The target was a YbaB/EbfC DNA-binding family protein from Gordonia jinhuaensis.

Target sequence: MLSTNSTAVAEFQRKSAQAQAALEKVRGRGTAGNGATSAMVDAGGRLRDLTFAPTAAKWGDRIPALVLKASRAAEQDAIAQVQKITKPLTDDPRLRQTLAETKSLLSAEEPGKRRPRPKAEESEDAYFRNFSPHDPR

Starting minibinder sequence: MSEEEKEKKVLIAKIALAAALESLEEMSKSPGSSSSALYAIKATINTMTDFYAVLIKAEEEEEE

Predicted starting complex, target first:
């Protein structure tokens, strides 16, 4: 009577809520200068904490570069966590199918950038260079 | 609602859902460093979820 589609929607809604809750908890961490500087960012990349060890004093004028390096490392760590959190949503089979269908409709402008999975092994390139052996036509 | 209108709704839902998915993938790779970036990711997830539900409902109506 209709329960299958309702179940799919409910399951996706659950995955969505779980992802959003997990995103609130993401903390990316990075260091530089052998721990002289430590940075922490949230899932959106906003700096949440910045600390310096006593050895940071030895860096003098290089402190700004350390901060940038630690911050970038923290952002990369947060990005990895965000990607893990969103992957169950973005890998949903229905979403991937829908994206592929839509891109097929719009692909005329970027014909080499995406790679659907064609069964090309016997139809296109090196393969059908074959034309030569059999026949002039 | 006519059959042509049902087909149009499904198409619109597919396009909207694909756009939301691409936005989420892009934000996940580079969320930025603005105070609104986390909000944008969450809003995109919500929009994607809403369009997912719209698509499923529209497909049910199309199948009759």
């Amino acid at each position: 009577m209709l329960s299958t589609n309702s179940t799919a929607v409910a399951e996706f809604q659950r995955k969505s809520a779980q992802a959003q809750a997990a995103l609130e908890k993401v903390r990316g961490r990075g260091t530089a200068g052998n721990g002289a500087t430590s940075a922490m960012v949230d899932a959106g990349g906003r700096l949440r904490d910045l600390t310096f060890a006593p050895t940071a004093a030895k860096w003098g004028d290089r402190i700004p570069a350390l901060v940038l390096k630690a911050s970038r490392a923290a952002e990369q760590d947060a990005i990895a966590q965000v990607q893990k959190i969103t992957k169950p949503l973005t890998d949903d089979p229905r979403l991937r199918q829908t994206l592929a269908e839509t891109k097929s409709l719009l692909s005329a402008e970027e014909p080499g950038k995406r790679r659907p999975r064609p069964k090309a092994e016997e139809s296109e390139d090196a393969y059908f260079r074959n034309f030569s052996p059999h026949d002039p036509r | 609602m006519s059959e042509e209108e049902k087909e149009k709704k499904v198409l619109i839902a597919k396009i909207a859902l694909a756009a939301a998915l691409e936005s989420l993938e892009e934000m996940s790779k580079s969320p930025g460093s603005s105070s609104s970036a986390l909000y944008a990711i969450k809003a995109t997830i919500n929009t994607m979820t809403d369009f997912y539900a719209v698509l499923i409902k529209a497909e049910e109506e199309e199948e009759e």

Every structure and effect reported here came from computational prediction rather than measurement.

S28V, in binder helix 1, was predicted to tighten the binder's hold on the target. The serine had hydrogen-bonded to target T86, whereas valine packed against V82, Q83 and T86 and made a backbone hydrogen bond to Q83. A small nonpolar side chain probably suited this partly hydrophobic patch better than a hydroxyl. The variant became the running best.

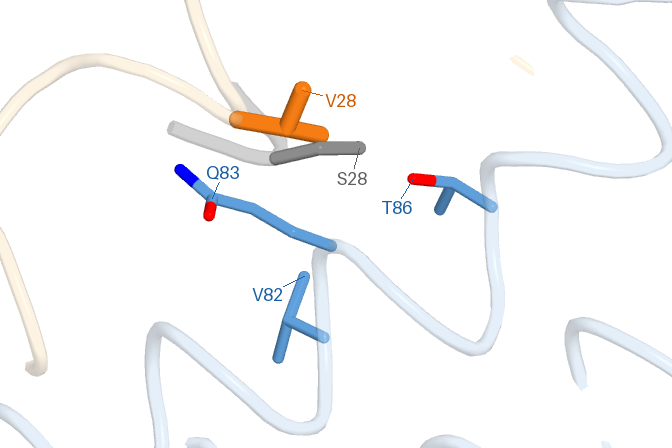
S28V beside target V82, Q83 and T86, with the old side chain gray, the new one orange and target residues blue. Dashes in these pictures mark polar contacts in a single prediction; only those that persist from model to model count as bonds in the text.

With E22Y, in helix 1, predicted affinity was neither gained nor lost. The glutamate had rested against target L99, but tyrosine found no lasting partner, and binder L38 lost contact with target L23. Neither contact appeared essential, and the substitution was not retained.

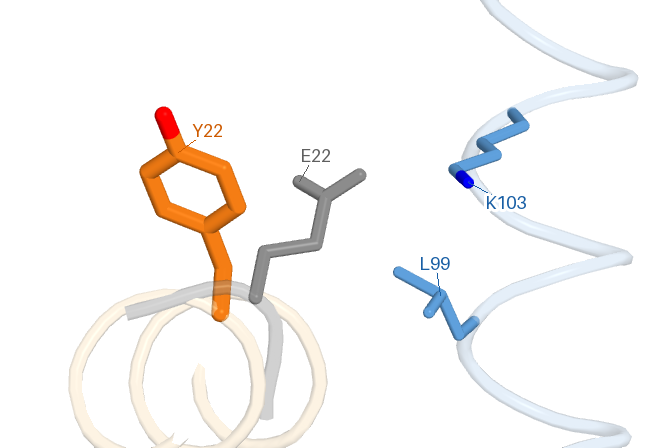
E22Y with target L99 and K103.

P31V in the binder's loop and E59D in helix 2 together looked like a downgrade in silico. Valine packed against target I79, which proline had only grazed, and the shorter aspartate preserved the salt bridge to target R94. Binder M48 lost target L95, but other contacts formed, including one between binder L21 and target R96. The contacts did not clearly explain the decline, and the pair was dropped.

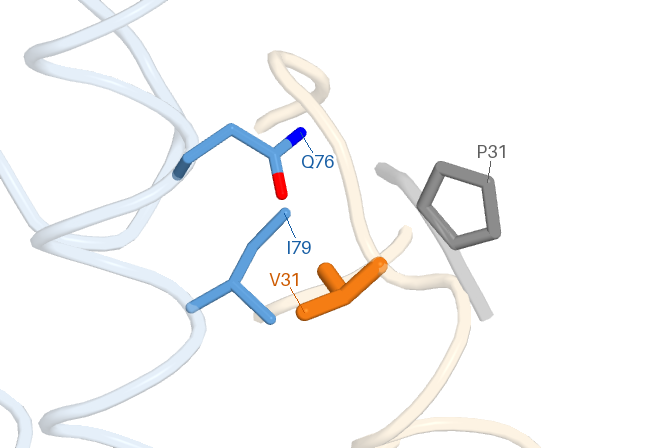
P31V with target Q76 and I79.

The combination of K42I and L55A, both in helix 2, seemed to hurt predicted binding severely. The lysine had formed a salt bridge with target E24, while the leucine had only brushed target T98. Isoleucine cannot supply that charge pairing, a plausible cost, but the variant could not be placed reliably on the target and the two effects could not be separated. Both were discarded.

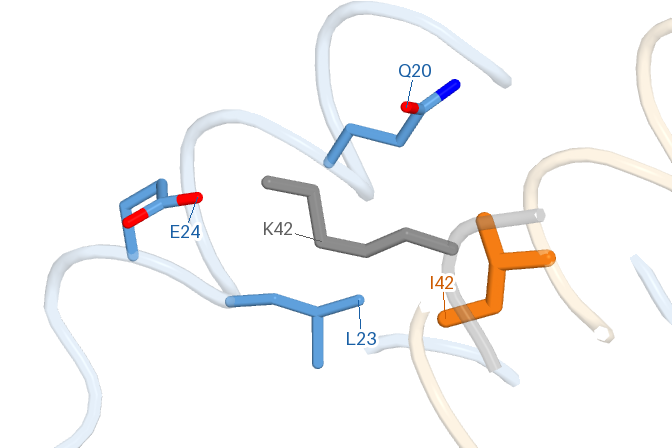
K42I laid onto the earlier design's pose, with target Q20, L23 and E24.

Predicted binding strength for Y52E, in helix 2, seemed level with the running best. The tyrosine had packed against target V9, F12, R94 and L95. Glutamate retained F12 and L95 and formed a salt bridge with R94, while binder I56 gained target A8. The charge pair may have offset the lost aromatic packing. Tyrosine was kept.

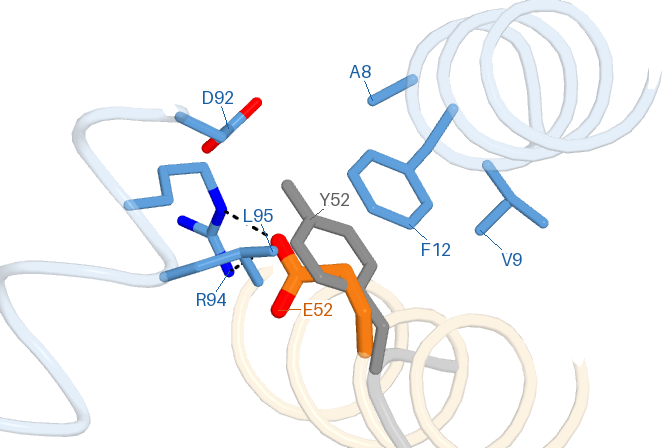
Y52E with target A8, V9, F12, D92, R94 and L95.

A18V in helix 1 and S34A in the loop left the modelled hold on the target as it was. Valine added target T98 to the alanine's contacts with L99 and T102. Position 34, previously just within reach of target G44, now lightly touched A43, G44 and G45. The extra nonpolar surface brought no net benefit, and neither substitution was adopted.

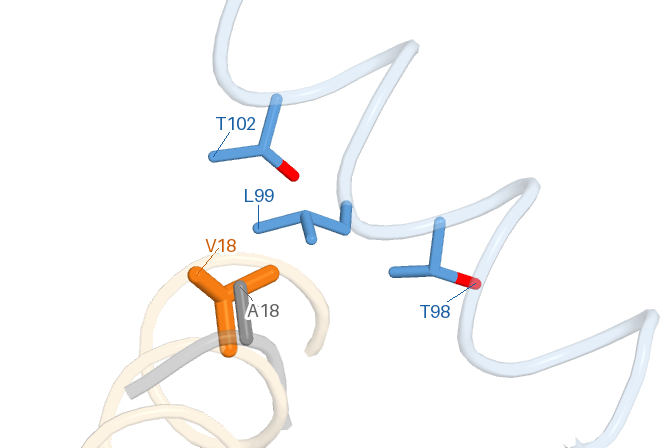
A18V with target T98, L99 and T102.

L17V, in helix 1, produced neither a gain nor a loss in computed affinity. The shorter valine still reached target T98 but no longer met L95, suggesting that the leucine's additional reach contributed little. The running best was unchanged.

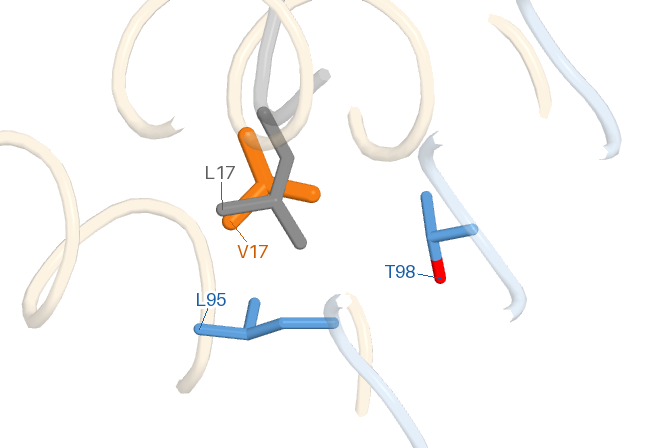
L17V with target L95 and T98.

When modelled, K14Q in helix 1 with S35N in the loop looked like a step down. The lysine had packed against target T98 and formed a salt bridge with E101, whereas neutral glutamine hydrogen-bonded to T102 instead. Asparagine skimmed target R46, where serine had had no consistent partner. Loss of the salt bridge was a likely cause, although it was not tested alone. The pair was rejected.

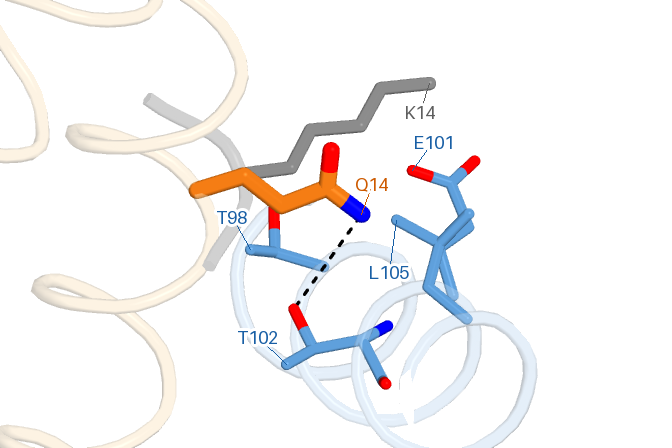
K14Q with target T98, E101, T102 and L105.

E25I in helix 1 with P31K in the loop seemed to do nothing to predicted binding. Isoleucine kept the glutamate's packing against target T90 but gave up its salt bridge to R96. Lysine lay more fully against target I79 than proline had, and binder K42 gained a backbone hydrogen bond to target Q20. Gains and losses may have cancelled, and neither substitution was kept.

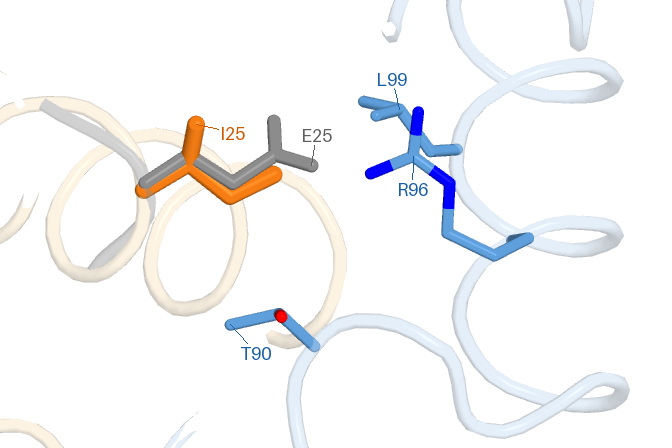
E25I with target T90, R96 and L99.

For the variant carrying S35D in the loop and I56M in helix 2, predicted binding strength was higher than for the running best. Isoleucine had packed against target V9 alone. The longer, flexible methionine also reached N5 and R94, with a backbone hydrogen bond to N5, and binder E60 gained a hydrogen bond to target S3. The aspartate placed a complementary charge near target R46, though contact was marginal. Either substitution could have contributed, and both were carried forward.

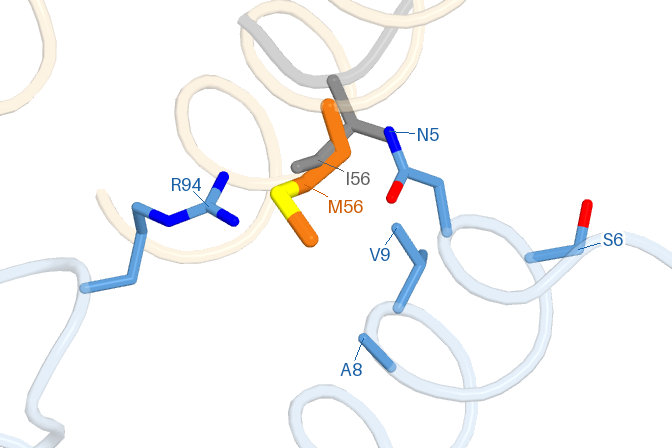
I56M with target N5, S6, A8, V9 and R94.

Y52F, in helix 2, left the predicted hold unaltered. Phenylalanine retained the tyrosine's packing against target V9, F12, R94 and L95 and added A8, while binder E59 lost its salt bridge to R94. The hydroxyl, which had no hydrogen-bond partner on the target, appeared dispensable in this design. Tyrosine remained.

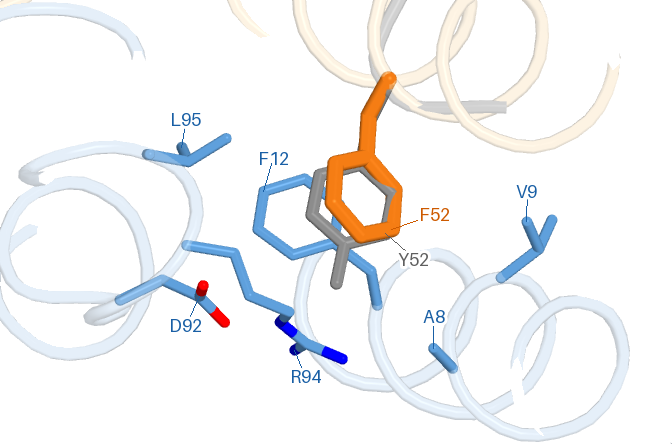
Y52F with target A8, V9, F12, D92, R94 and L95.

As a result of L21M in helix 1 and L55I in helix 2, a large amount of predicted affinity was lost. Methionine met the same target residues as leucine (T90, L95 and L99), and isoleucine sat more firmly against target T98. Elsewhere, binder E22 and L24 lost target L99 and T90, respectively, binder V28 lost its backbone hydrogen bond to target Q83, and binder D35 approached the like-charged target D42. The altered side-chain shapes may have shifted the binder unfavorably. Both were discarded.

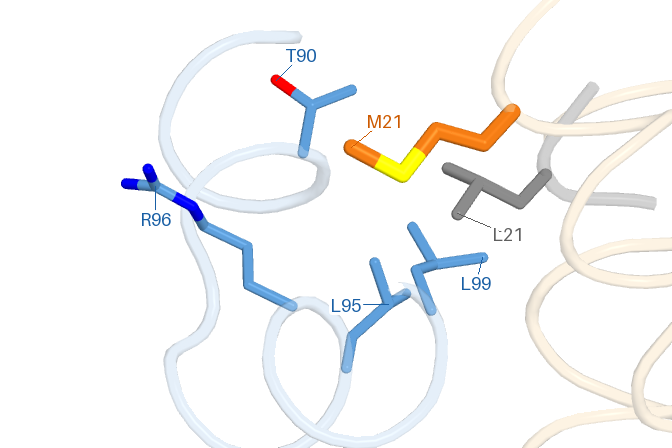
L21M with target T90, L95, R96 and L99.

L21T in helix 1 with S33G in the loop looked like an upgrade in silico. The smaller threonine kept target L99 but relinquished T90 and L95, and binder A18, E22 and L24 also lost contacts with L99 or T90. However, glycine formed a backbone-to-backbone hydrogen bond with target G44, which serine had scarcely reached. Binder P31 also packed against G44, and binder Y52 gained target A8 and a hydrogen bond to target D92. Less bulk at position 21, a more pliable loop, or both may have let the binder reseat. This variant became the running best.

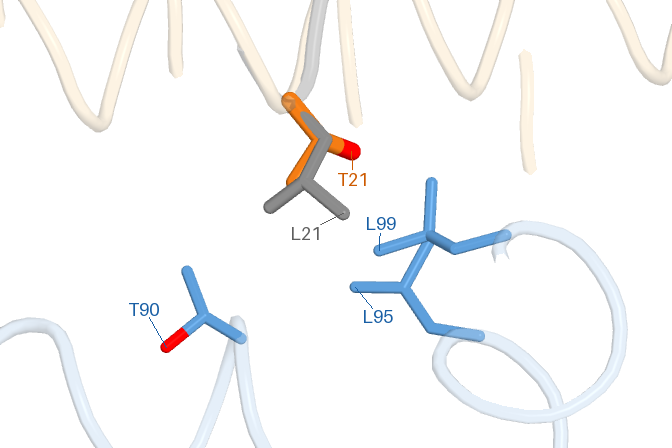
L21T with target T90, L95 and L99, the old binder laid onto the new pose.

Y52F, applied to this new running best, seemed to hurt predicted binding. The ring still packed against target A8, V9, F12, R94 and L95, but the contact and hydrogen bond with D92 disappeared. Binder K14 also moved from target T98 to T102, and binder V28 regained target Q83. Since the same substitution had been neutral earlier, the hydroxyl probably mattered only once it could reach D92. Tyrosine was retained.

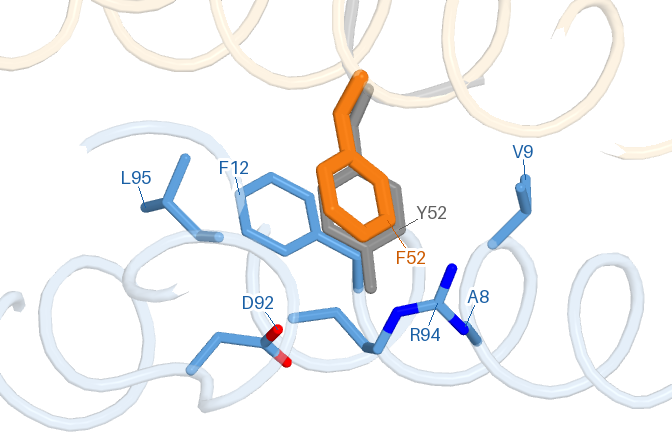
Y52F with target A8, V9, F12, D92, R94 and L95.

With E5D in helix 1 and F51Y in helix 2, computed binding strength was on a par with the running best. Neither position engaged the target consistently before or after, which probably explained the tolerance of these conservative substitutions. They were not adopted.

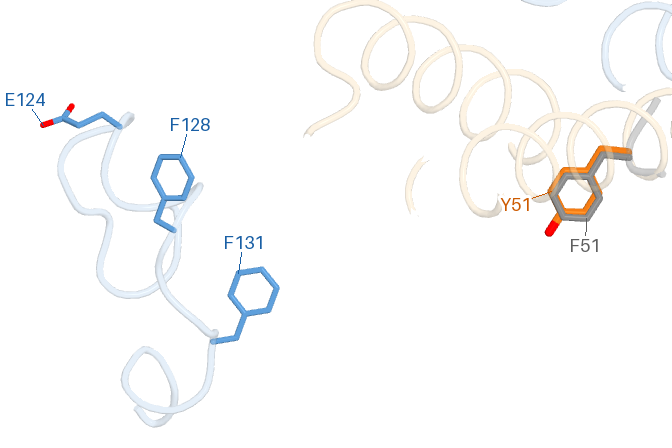
F51Y with target E124, F128 and F131.

T49S with Y52F, both in helix 2, loosened the predicted hold. The threonine had packed against target F12, Q13 and S16 and hydrogen-bonded to S16, whereas serine, lacking the methyl group, kept only F12. Phenylalanine again forfeited target D92. Binder K14 and L17 lost target T98, and K14 exchanged its salt bridge to target E101 for packing against T102. Because Y52F alone was already unfavorable, any cost of T49S remained uncertain. Both were rejected.

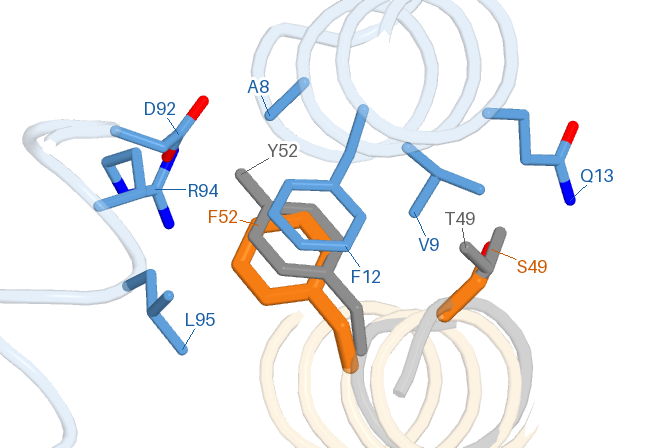
Y52F and T49S with target A8, V9, F12, Q13, D92, R94 and L95.

Following I12E in helix 1 and D35P in the loop, predicted affinity was neither gained nor lost. Position 12 had no stable target partner in either form. The aspartate had by then formed a salt bridge with target R46, which proline only brushed, while binder V28 regained target Q83. That salt bridge therefore appeared expendable, although the running best kept it.

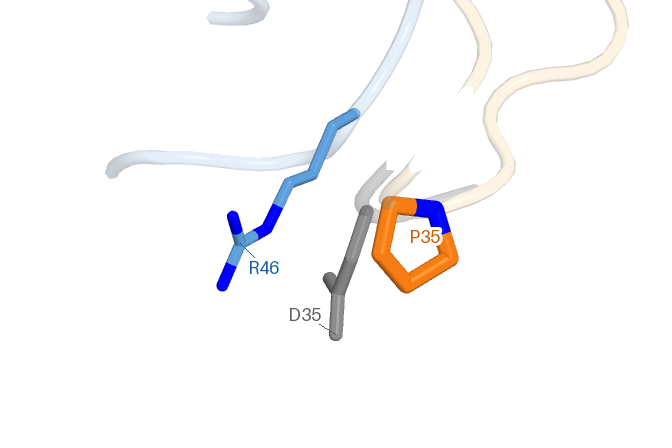
D35P with target R46.

The best design overall carried L21T, S28V, S33G, S35D and I56M. It was predicted to bind far better than the starting design, with a confidently modelled interface.

Final sequence: MSEEEKEKKVLIAKIALAAATESLEEMVKSPGGSDSALYAIKATINTMTDFYAVLMKAEEEEEE

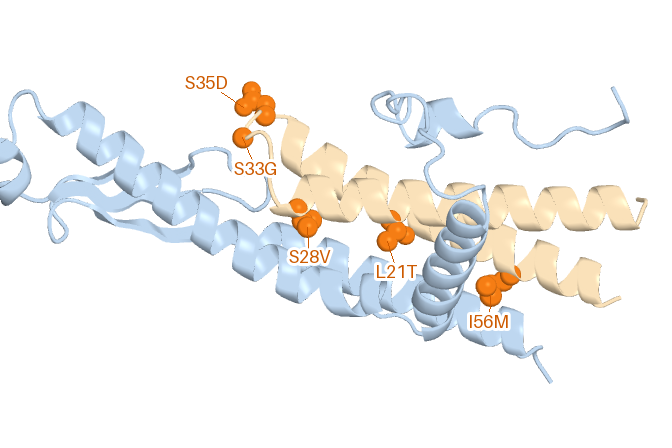
The final complex, with the target pale blue, the binder pale orange and side chains differing from the start as orange spheres.

The predictions favored a binder whose helix 2 covered target V9, F12, S16 and L89 with I45, M48, T49 and Y52. The best-supported individual choices were a small hydrophobic residue at binder position 28, against target V82, and tyrosine at 52 once its hydroxyl could reach target D92. Favored only as parts of pairs were a long, flexible methionine at 56, near target N5, V9 and R94, and a compact threonine at 21 together with glycine at 33, whose backbone met target G44. Aspartate at 35 complemented target R46 but appeared optional.

The predictions also argued for keeping positive side chains at binder positions 14 and 42, opposite target E101 and E24, although this evidence came from double substitutions. Combinations to avoid included both that replaced binder L55 (with K42I or L21M), as well as P31V with E59D. Added bulk at binder positions 18 and 22, and substitutions at the noncontacting positions 5, 12 and 51, offered no predicted advantage in the variants tested.